Designing an antibody Fv against a clam barrier-to-autointegration factor-like protein

An aspartate sits on a loop of our target, the barrier-to-autointegration factor-like protein of Mercenaria mercenaria, and the starting antibody surrounds it with lysines and tyrosines. Every structure and every shift in binding here is computed, not measured.

Target: MPSKKVKKFASEPVGNKHVSEVGGIGEKFGKQLEEEDYEYAKDLLIEFMRLGETERRFKRFLGKLLPRANTKHIQDCYESVAGWCDNYPKEKYLLLYPKHESEE

Starting Fv: VH: EVQLVESGGGLVQPGRSLRLSCAASGFILKYYLMHWVRQVPGKGLEWVSGIEPISGDTGYVKSVKGRFTISRDNAKNSLYLQMNSLRAEDTALYYCVKQKITSSGRYGLDSWGQGTLVTVSS VL: DIQMTQSPSTLSASVGDRVTITCRASQSIKNYLAWYQQKPGKAPKFLIYKAKKLQRGTPSRFSGSGDGTEFSLTISSLQPDDFATYYCLEYVNLPFTFGQGTKVEIK

This is the structural model for those sequences.
């Protein structure tokens, strides 16, 4: 069963949420991601999409940035971003392609 | 596991054309700012061209503008540099380069290929 | 276009020395400056960005400073692996500009 944090993240708009609001990412791992320039939860969403929404690639990416994270941390983070993308198919493209429709 | 593999270099006469290719793996190329950087053997680095993620807007160093065209093929996950009207001063090792970017900003050129050598000589 | 002037062109040093390389921009580039290390026959290695921030894998003996137009790269205690050529890069907007390079060689 996904954790409460995973379910909450995947069911809400991402906005400018801090990366520590992503399931599996607490204060310690959030600071480590900030050091790598992934300060916002949307940074992980965008990176997940840039990796082709591929579980293997995303988990490898996380493992490099968070060497002390265990498999549960990595799984929860993956489930959070994948679940969000499933629930917000239009909004995920807006993260990659901001404001193009409004400029037409 | 980001990899960038350049190809298409060789010996060519002045005034002729070459097309360089760069096969990218481990990421989706169109979502990054991608660049060509060149280096004359034994000399410094020179930025040549870049292509913006998504929009495909391009930029060029003054000396190649109008002669070189950067492009990408998203289906093949590949970057190209079409080099027309080649000159002796275009002789260099050409690198395919990825820029680090996040939603918060753009950063340095973090991933480099090993380069492909272009020699322009009569 | 932005001009980048890097100095010195060549620097002779011994293991253990503190070395400093400078880079000057012709106009403000804020903190959009990166540093690269290159050894013969190899692609450049990404060391520092945002003028001061170490890329993952960059040894802590490296540090960057500066903002605006004047920047420096410091190696606090030079190691044998640090003999190389160093380049700064401004990455404000296309086109980008490299400094001409600083060769750090053994004394």
């Amino acid at each position: 069963m996904p954790s409460k944090k995973v379910k909450k993240f995947a069911s809400e708009p991402v906005g400018n949420k801090h990366v520590s609001e992503v399931g599996g990412i607490g204060e310690k791992f959030g600071k480590q991601l900030e050091e790598e320039d992934y300060e916002y939860a949307k940074d992980l969403l965008i990176e997940f999409m840039r990796l082709g929404e591929t579980e293997r690639r995303f988990k490898r990416f996380l493992g490099k940035l968070l060497p002390r994270a265990n498999t549960k941390h990595i799984q929860d983070c993956y489930e959070s971003v994948a679940g969000w993308c499933d629930n917000y198919p239009k909004e995920k493209y807006l993260l990659l392609y901001p404001k193009h429709e409004s400029e037409e | 596991e980001v990899q960038l593999v350049e190809s298409g270099g060789g010996l060519v006469q002045p005034g002729r054309s070459l097309r360089l290719s760069c096969a990218a793996s481990g990421f989706i190329l169109k979502y990054y700012l991608m660049h060509w950087v060149r280096q004359v053997p034994g000399k410094g680095l020179e930025w040549v061209s870049g292509i913006e993620p998504i929009s495909g807007d391009t930029g060029y160093v003054k000396s190649v503008k109008g002669r070189f065209t950067i492009s990408r093929d998203n289906a093949k996950n590949s970057l190209y540099l079409q080099m027309n009207s080649l000159r002796a001063e275009d002789t260099a090792l050409y690198y395919c380069v990825k820029q680090k970017i996040t939603s918060s900003g753009r950063y340095g050129l973090d991933s480099w290929g090993q380069g492909t050598l272009v020699t322009v000589s009569s | 276009d932005i001009q980048m002037t890097q100095s010195p062109s060549t620097l002779s040093a011994s293991v253990g020395d503190r070395v400093t390389i400078t880079c000057r921009a012709s106009q403000s580039i804020k903190n959009y400056l990166a540093w690269y290390q290159q050894k013969p026959g190899k692609a450049p290695k990404f060391l520092i960005y945002k003028a001061k921030k170490l890329q993952r894998g960059t040894p802590s003996r490296f540090s960057g400073s500066g903002d605006g137009t004047e920047f420096s790269l410091t190696i606090s205690s030079l190691q044998p692996d640090d003999f190389a050529t160093y380049y700064c890069l401004e990455y404000v907007n296309l086109p980008f500009t490299f400094g001409q390079g600083t060769k750090v060689e053994i004394k």

That aspartate is D37. Numbering is sequential along each chain. Antibody residues carry VH or VL, and unprefixed residues belong to the target. Each mutant is built on, and compared with, the best design so far, called the baseline.

1. Q: VH I28 in CDR-H1 rests against R50 and G52, while VL K53 in CDR-L2 hydrogen-bonds to the E35 backbone and salt-bridges D37. What do VH I28F and VL K53N do together? A: The mutant is predicted to bind far more weakly. No reliable pose emerges, and the effects of added bulk and lost charge cannot be separated.

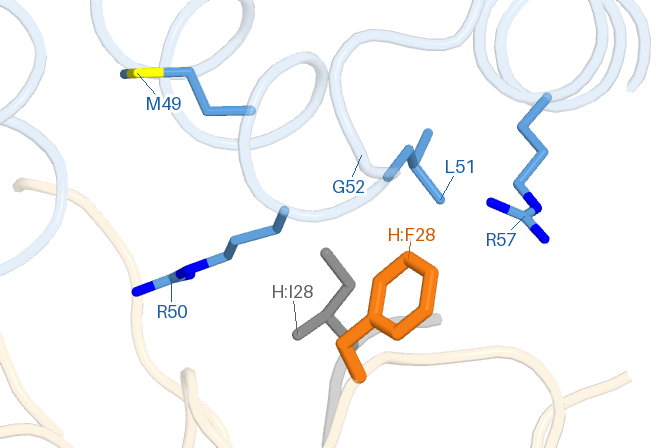
VH I28F near R50 and G52, with the old side chain gray, the new one orange and target residues blue. In every panel, a dashed line is a polar contact in that particular model; only those that persist from model to model count as bonds in the text.

2. Q: VH T102 in CDR-H3 lies against D37 and Y38. How does the larger VH T102W fare? A: It scores far below the baseline. Its placement is uncertain, but an indole may need more room than this loop allows.

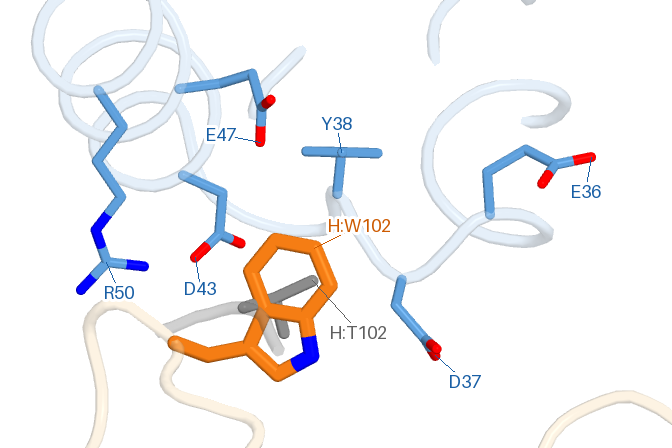
VH T102W beside D37, Y38 and D43.

3. Q: VH I54 in CDR-H2 touches Y97. What happens when VH I54F offers that tyrosine another ring? A: Predicted binding is much worse, with no dependable pose. Perhaps the contact suits a compact aliphatic shape.

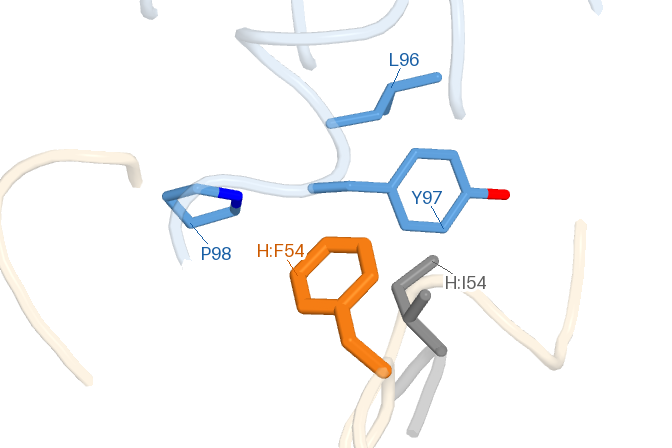
VH I54F with L96, Y97 and P98.

4. Q: VL K53 lies along E35 as well as pairing with D37. What about the hydrophobic VL K53L? A: This is predicted to diminish binding sharply. The model settles on no clear arrangement, but leucine cannot form a salt bridge, a likely cost beside acidic residues.

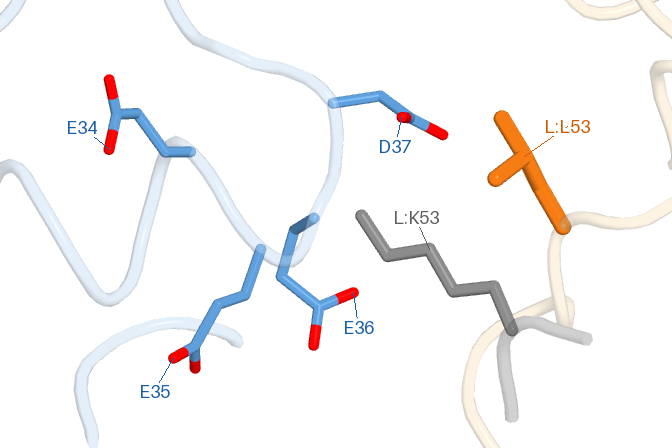
VL K53L beside E35, E36 and D37.

5. Q: VH Y31 in CDR-H1 contacts R50 and L96, and its backbone hydrogen-bonds to R50. Where does VH Y31I land? A: It scores below the baseline. Without a trustworthy pose, we can only suspect that isoleucine covers this surface less well than a ring.

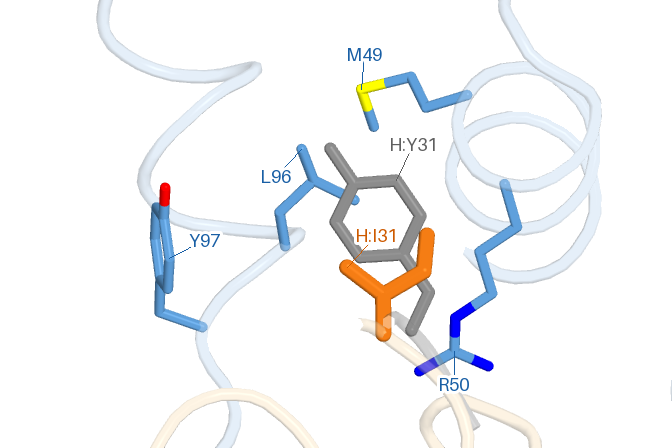
VH Y31I near M49, R50 and L96.

6. Q: VH S104 in CDR-H3 only grazes Y40 and D43. What does VH S104N change? A: Predicted binding stays about level, and the mutation is not kept. Asparagine hydrogen-bonds to E39, but VH K100 loses its salt bridge to D37, so gains and losses may cancel.

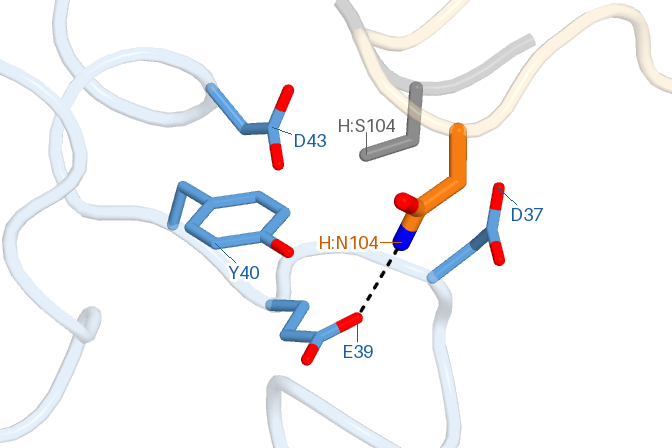
VH S104N with E39, Y40 and D43.

7. Q: VL K53S puts a small polar group where lysine reaches E35 and D37. What follows? A: The mutant is predicted to bind far worse, and its pose is unresolved. Serine, like leucine, is uncharged, which suggests that the positive charge matters.

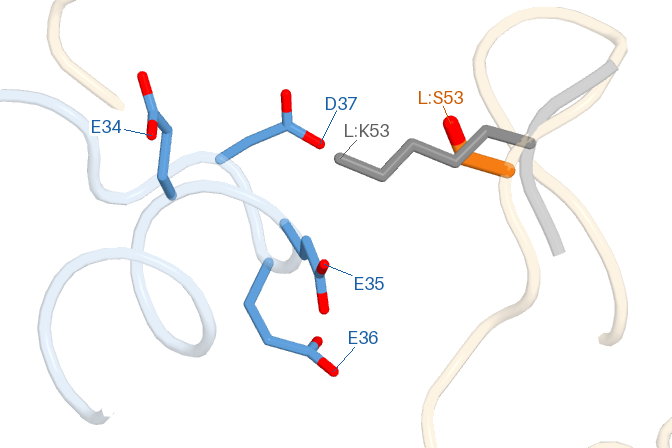
VL K53S near E35 and D37.

8. Q: VH I101 in CDR-H3 leans on R50 and hydrogen-bonds to it through the backbone. What does VH I101F do? A: It is predicted to boost binding greatly and becomes the baseline. The contacts are unchanged and do not explain the gain, though a flat side chain may fit arginine better.

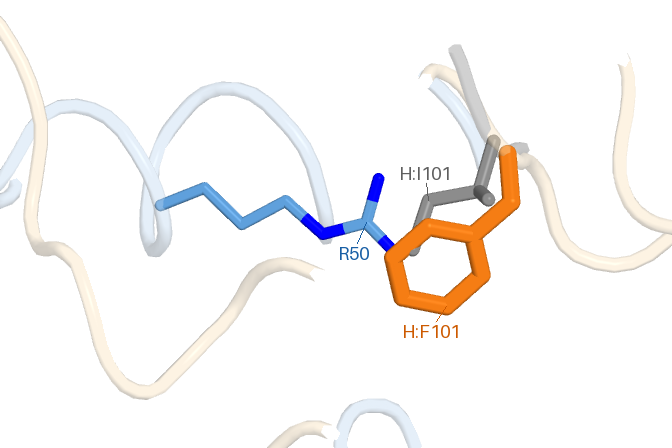
VH I101F beside R50.

9. Q: VH Y32 in CDR-H1 hydrogen-bonds to E47 and touches R50, while VL V92 in CDR-L3 makes no lasting contact. How do VH Y32Q and VL V92Y fare together? A: The mutant is predicted to bind more tightly, and both mutations carry forward. Glutamine keeps only the R50 contact, and the new tyrosine finds no steady partner. VH P53, VH F101 and VH R106 now meet P98, which may help, but neither mutation can claim the credit alone.

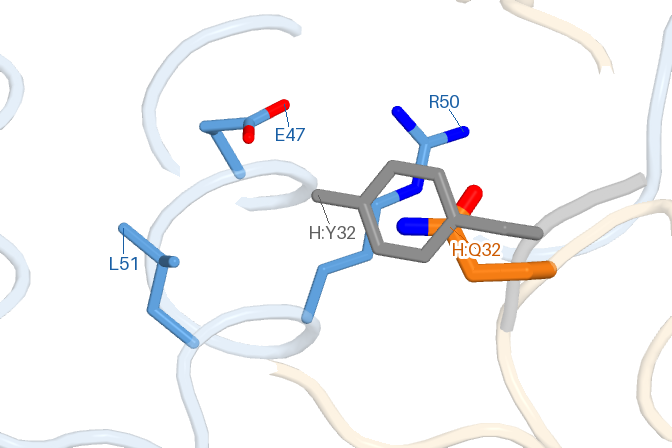
VH Y32Q with E47, R50 and L51.

10. Q: VH S103 in CDR-H3 touches K42 and bonds to D43 through both backbone and hydroxyl. What comes of VH S103K? A: It scores far below the baseline. The backbone bond survives, but the hydroxyl bond goes, and lysine lies against Y40 and K42. Repulsion from K42 probably adds to the cost.

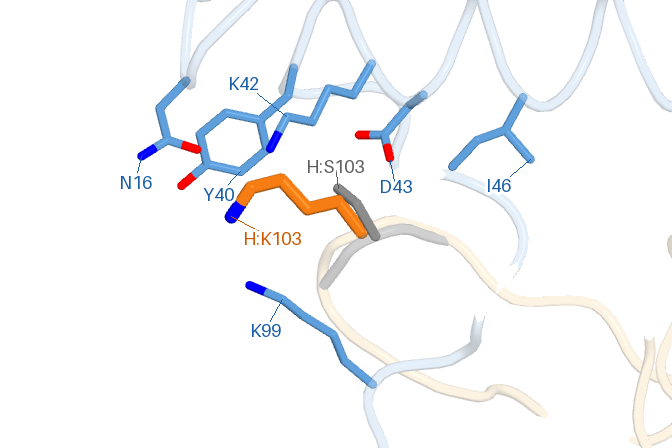
VH S103K among Y40, K42 and D43.

11. Q: VH F101 now rests on R50 and P98. What if VH F101Q trades its ring for an amide? A: The mutant is predicted to bind better and becomes the baseline. Glutamine gives up P98 but adds a side-chain hydrogen bond to R50 alongside the backbone one. Both replacements for isoleucine have flat ends that may suit arginine, and the amide can also accept a hydrogen bond.

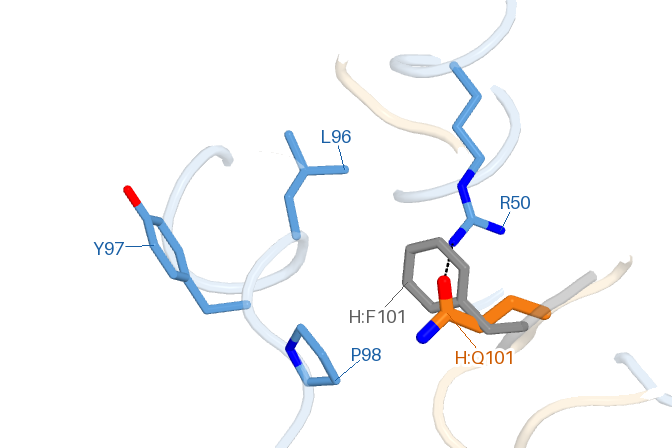
VH F101Q with R50, L96 and P98.

12. Q: The framework residue VL Y49 touches D37 and hydrogen-bonds to it. What is the effect of VL Y49G? A: It is predicted to diminish binding. Glycine makes no steady contact, and VH Q101 loses its side-chain bond to R50. A new bond from VH Y107 to D37 apparently cannot compensate.

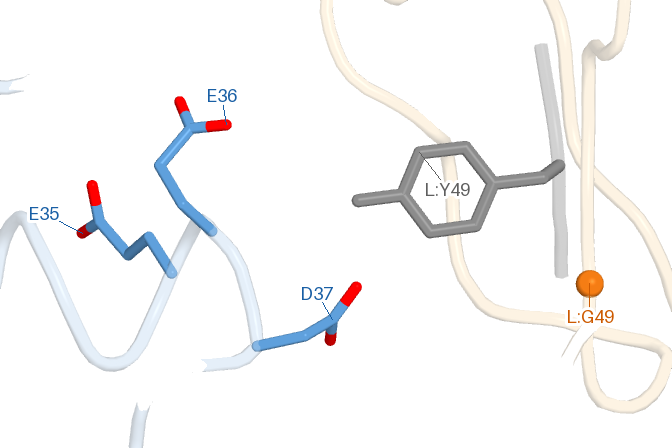
VL Y49G beside E36 and D37.

13. Q: And VL Y49N, which offers D37 an amide in place of that phenol? A: This mutant is predicted to bind far more weakly. Asparagine seems too short to reach, and both the VH K100 salt bridge to D37 and the VH Q101 side-chain bond to R50 disappear.

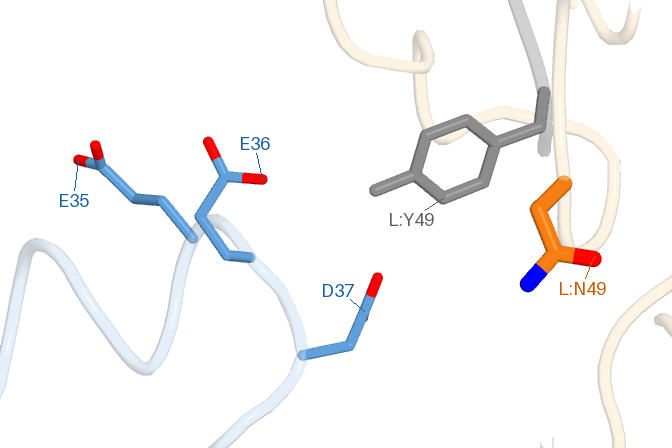
VL Y49N near E35, E36 and D37.

14. Q: VH F27 in CDR-H1 just brushes R50, L51 and R57. What does the hydroxyl of VH F27Y do? A: The mutant scores about even with the baseline and is set aside. Tyrosine bonds to E47 and settles against L51, perhaps offset by VH T102 losing touch with Y38.

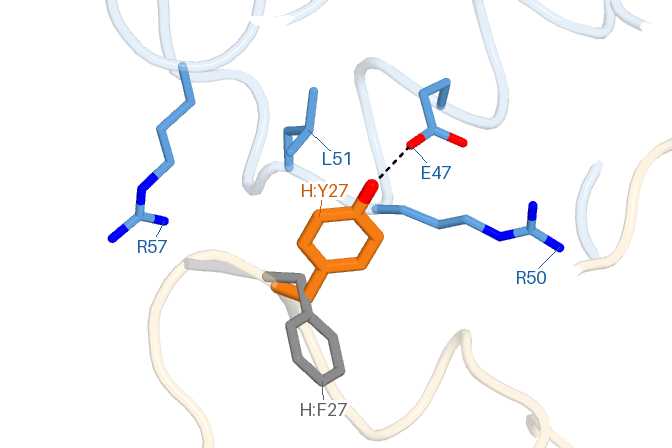
VH F27Y with E47, R50 and L51.

15. Q: VH I28 covers R50 and G52, and VL K53 engages E35 and D37. What about VH I28T with VL K53R? A: Predicted binding is far worse. Arginine reproduces the lysine's contacts, whereas threonine retains only a backbone bond to R50. Lost packing is a plausible cause, but neither mutation is tested alone.

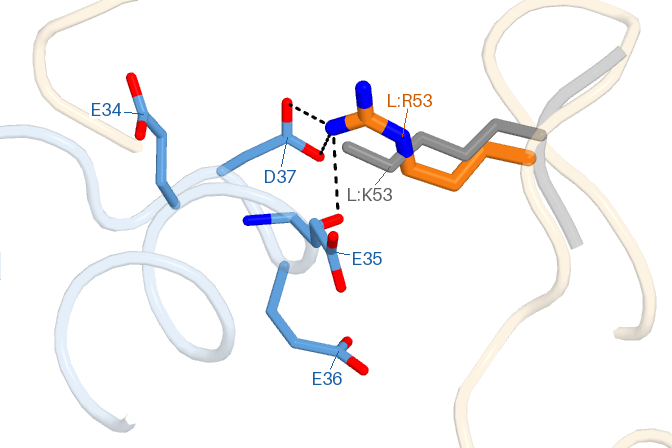
VL K53R beside E35 and D37.

16. Q: VH Y31 now spans M49, R50 and L96. What happens when VH Y31E places an acid near that arginine? A: The mutant scores far below the baseline. Glutamate still touches R50 and L96, but loses M49 and forms no salt bridge. Taken with VH Y31I, this suggests a preference for a broad aromatic face.

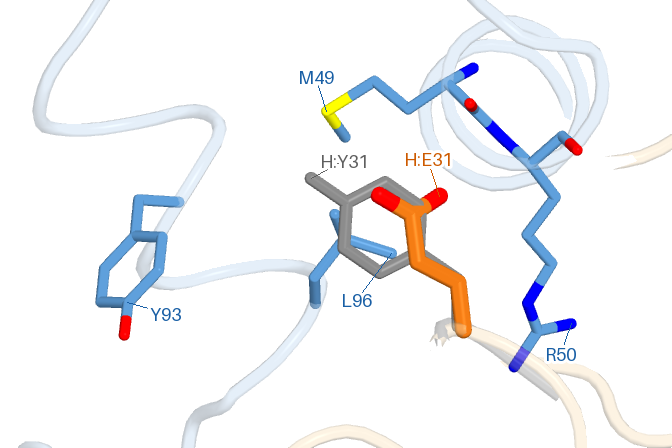
VH Y31E among M49, R50 and L96.

17. Q: VH Y107 in CDR-H3 flanks D37. How does VH Y107Q compare? A: It is predicted to bind worse. Glutamine has no consistent target contact, and new contacts elsewhere with P98 and the target's E101 seem not to replace the ring.

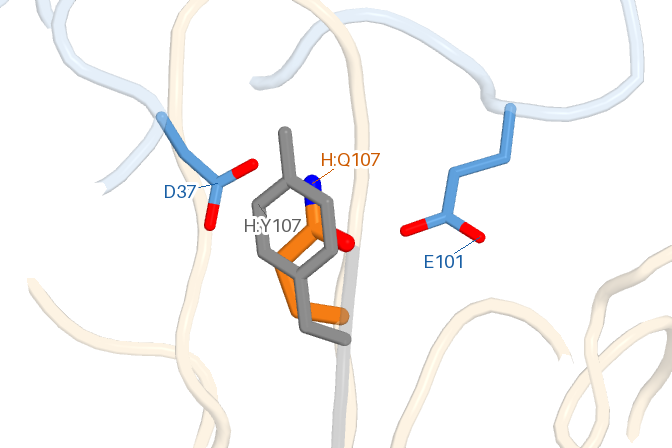
VH Y107Q with target residues D37 and E101.

The best design carries VH Y32Q, VH I101Q and VL V92Y. It is predicted to bind far more tightly than the starting Fv, with a confidently modelled interface.

Final Fv: VH: EVQLVESGGGLVQPGRSLRLSCAASGFILKYQLMHWVRQVPGKGLEWVSGIEPISGDTGYVKSVKGRFTISRDNAKNSLYLQMNSLRAEDTALYYCVKQKQTSSGRYGLDSWGQGTLVTVSS VL: DIQMTQSPSTLSASVGDRVTITCRASQSIKNYLAWYQQKPGKAPKFLIYKAKKLQRGTPSRFSGSGDGTEFSLTISSLQPDDFATYYCLEYYNLPFTFGQGTKVEIK

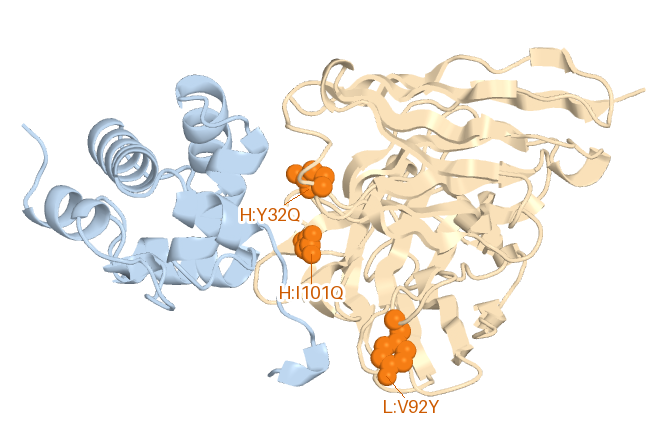
The final complex, with the target pale blue, the Fv pale orange and side chains that differ from the start as orange spheres.

So what does this target want? Around D37, the predictions favor positive charge from VH K100, VL K50 and VL K53, flanked by the rings of VL Y49 and VH Y107. Around R50, they favor packing from VH I28 and the aromatic VH Y31, plus a hydrogen-bonding amide at VH Q101. Small hydroxyl side chains suit VH T102 and VH S103, against Y38 and D43 respectively, and the aliphatic VH I54 suits Y97. The predictions argue against large rings in place of VH T102 or VH I54, a positive charge beside K42, and stripping D37 of its neighboring charge or tyrosines.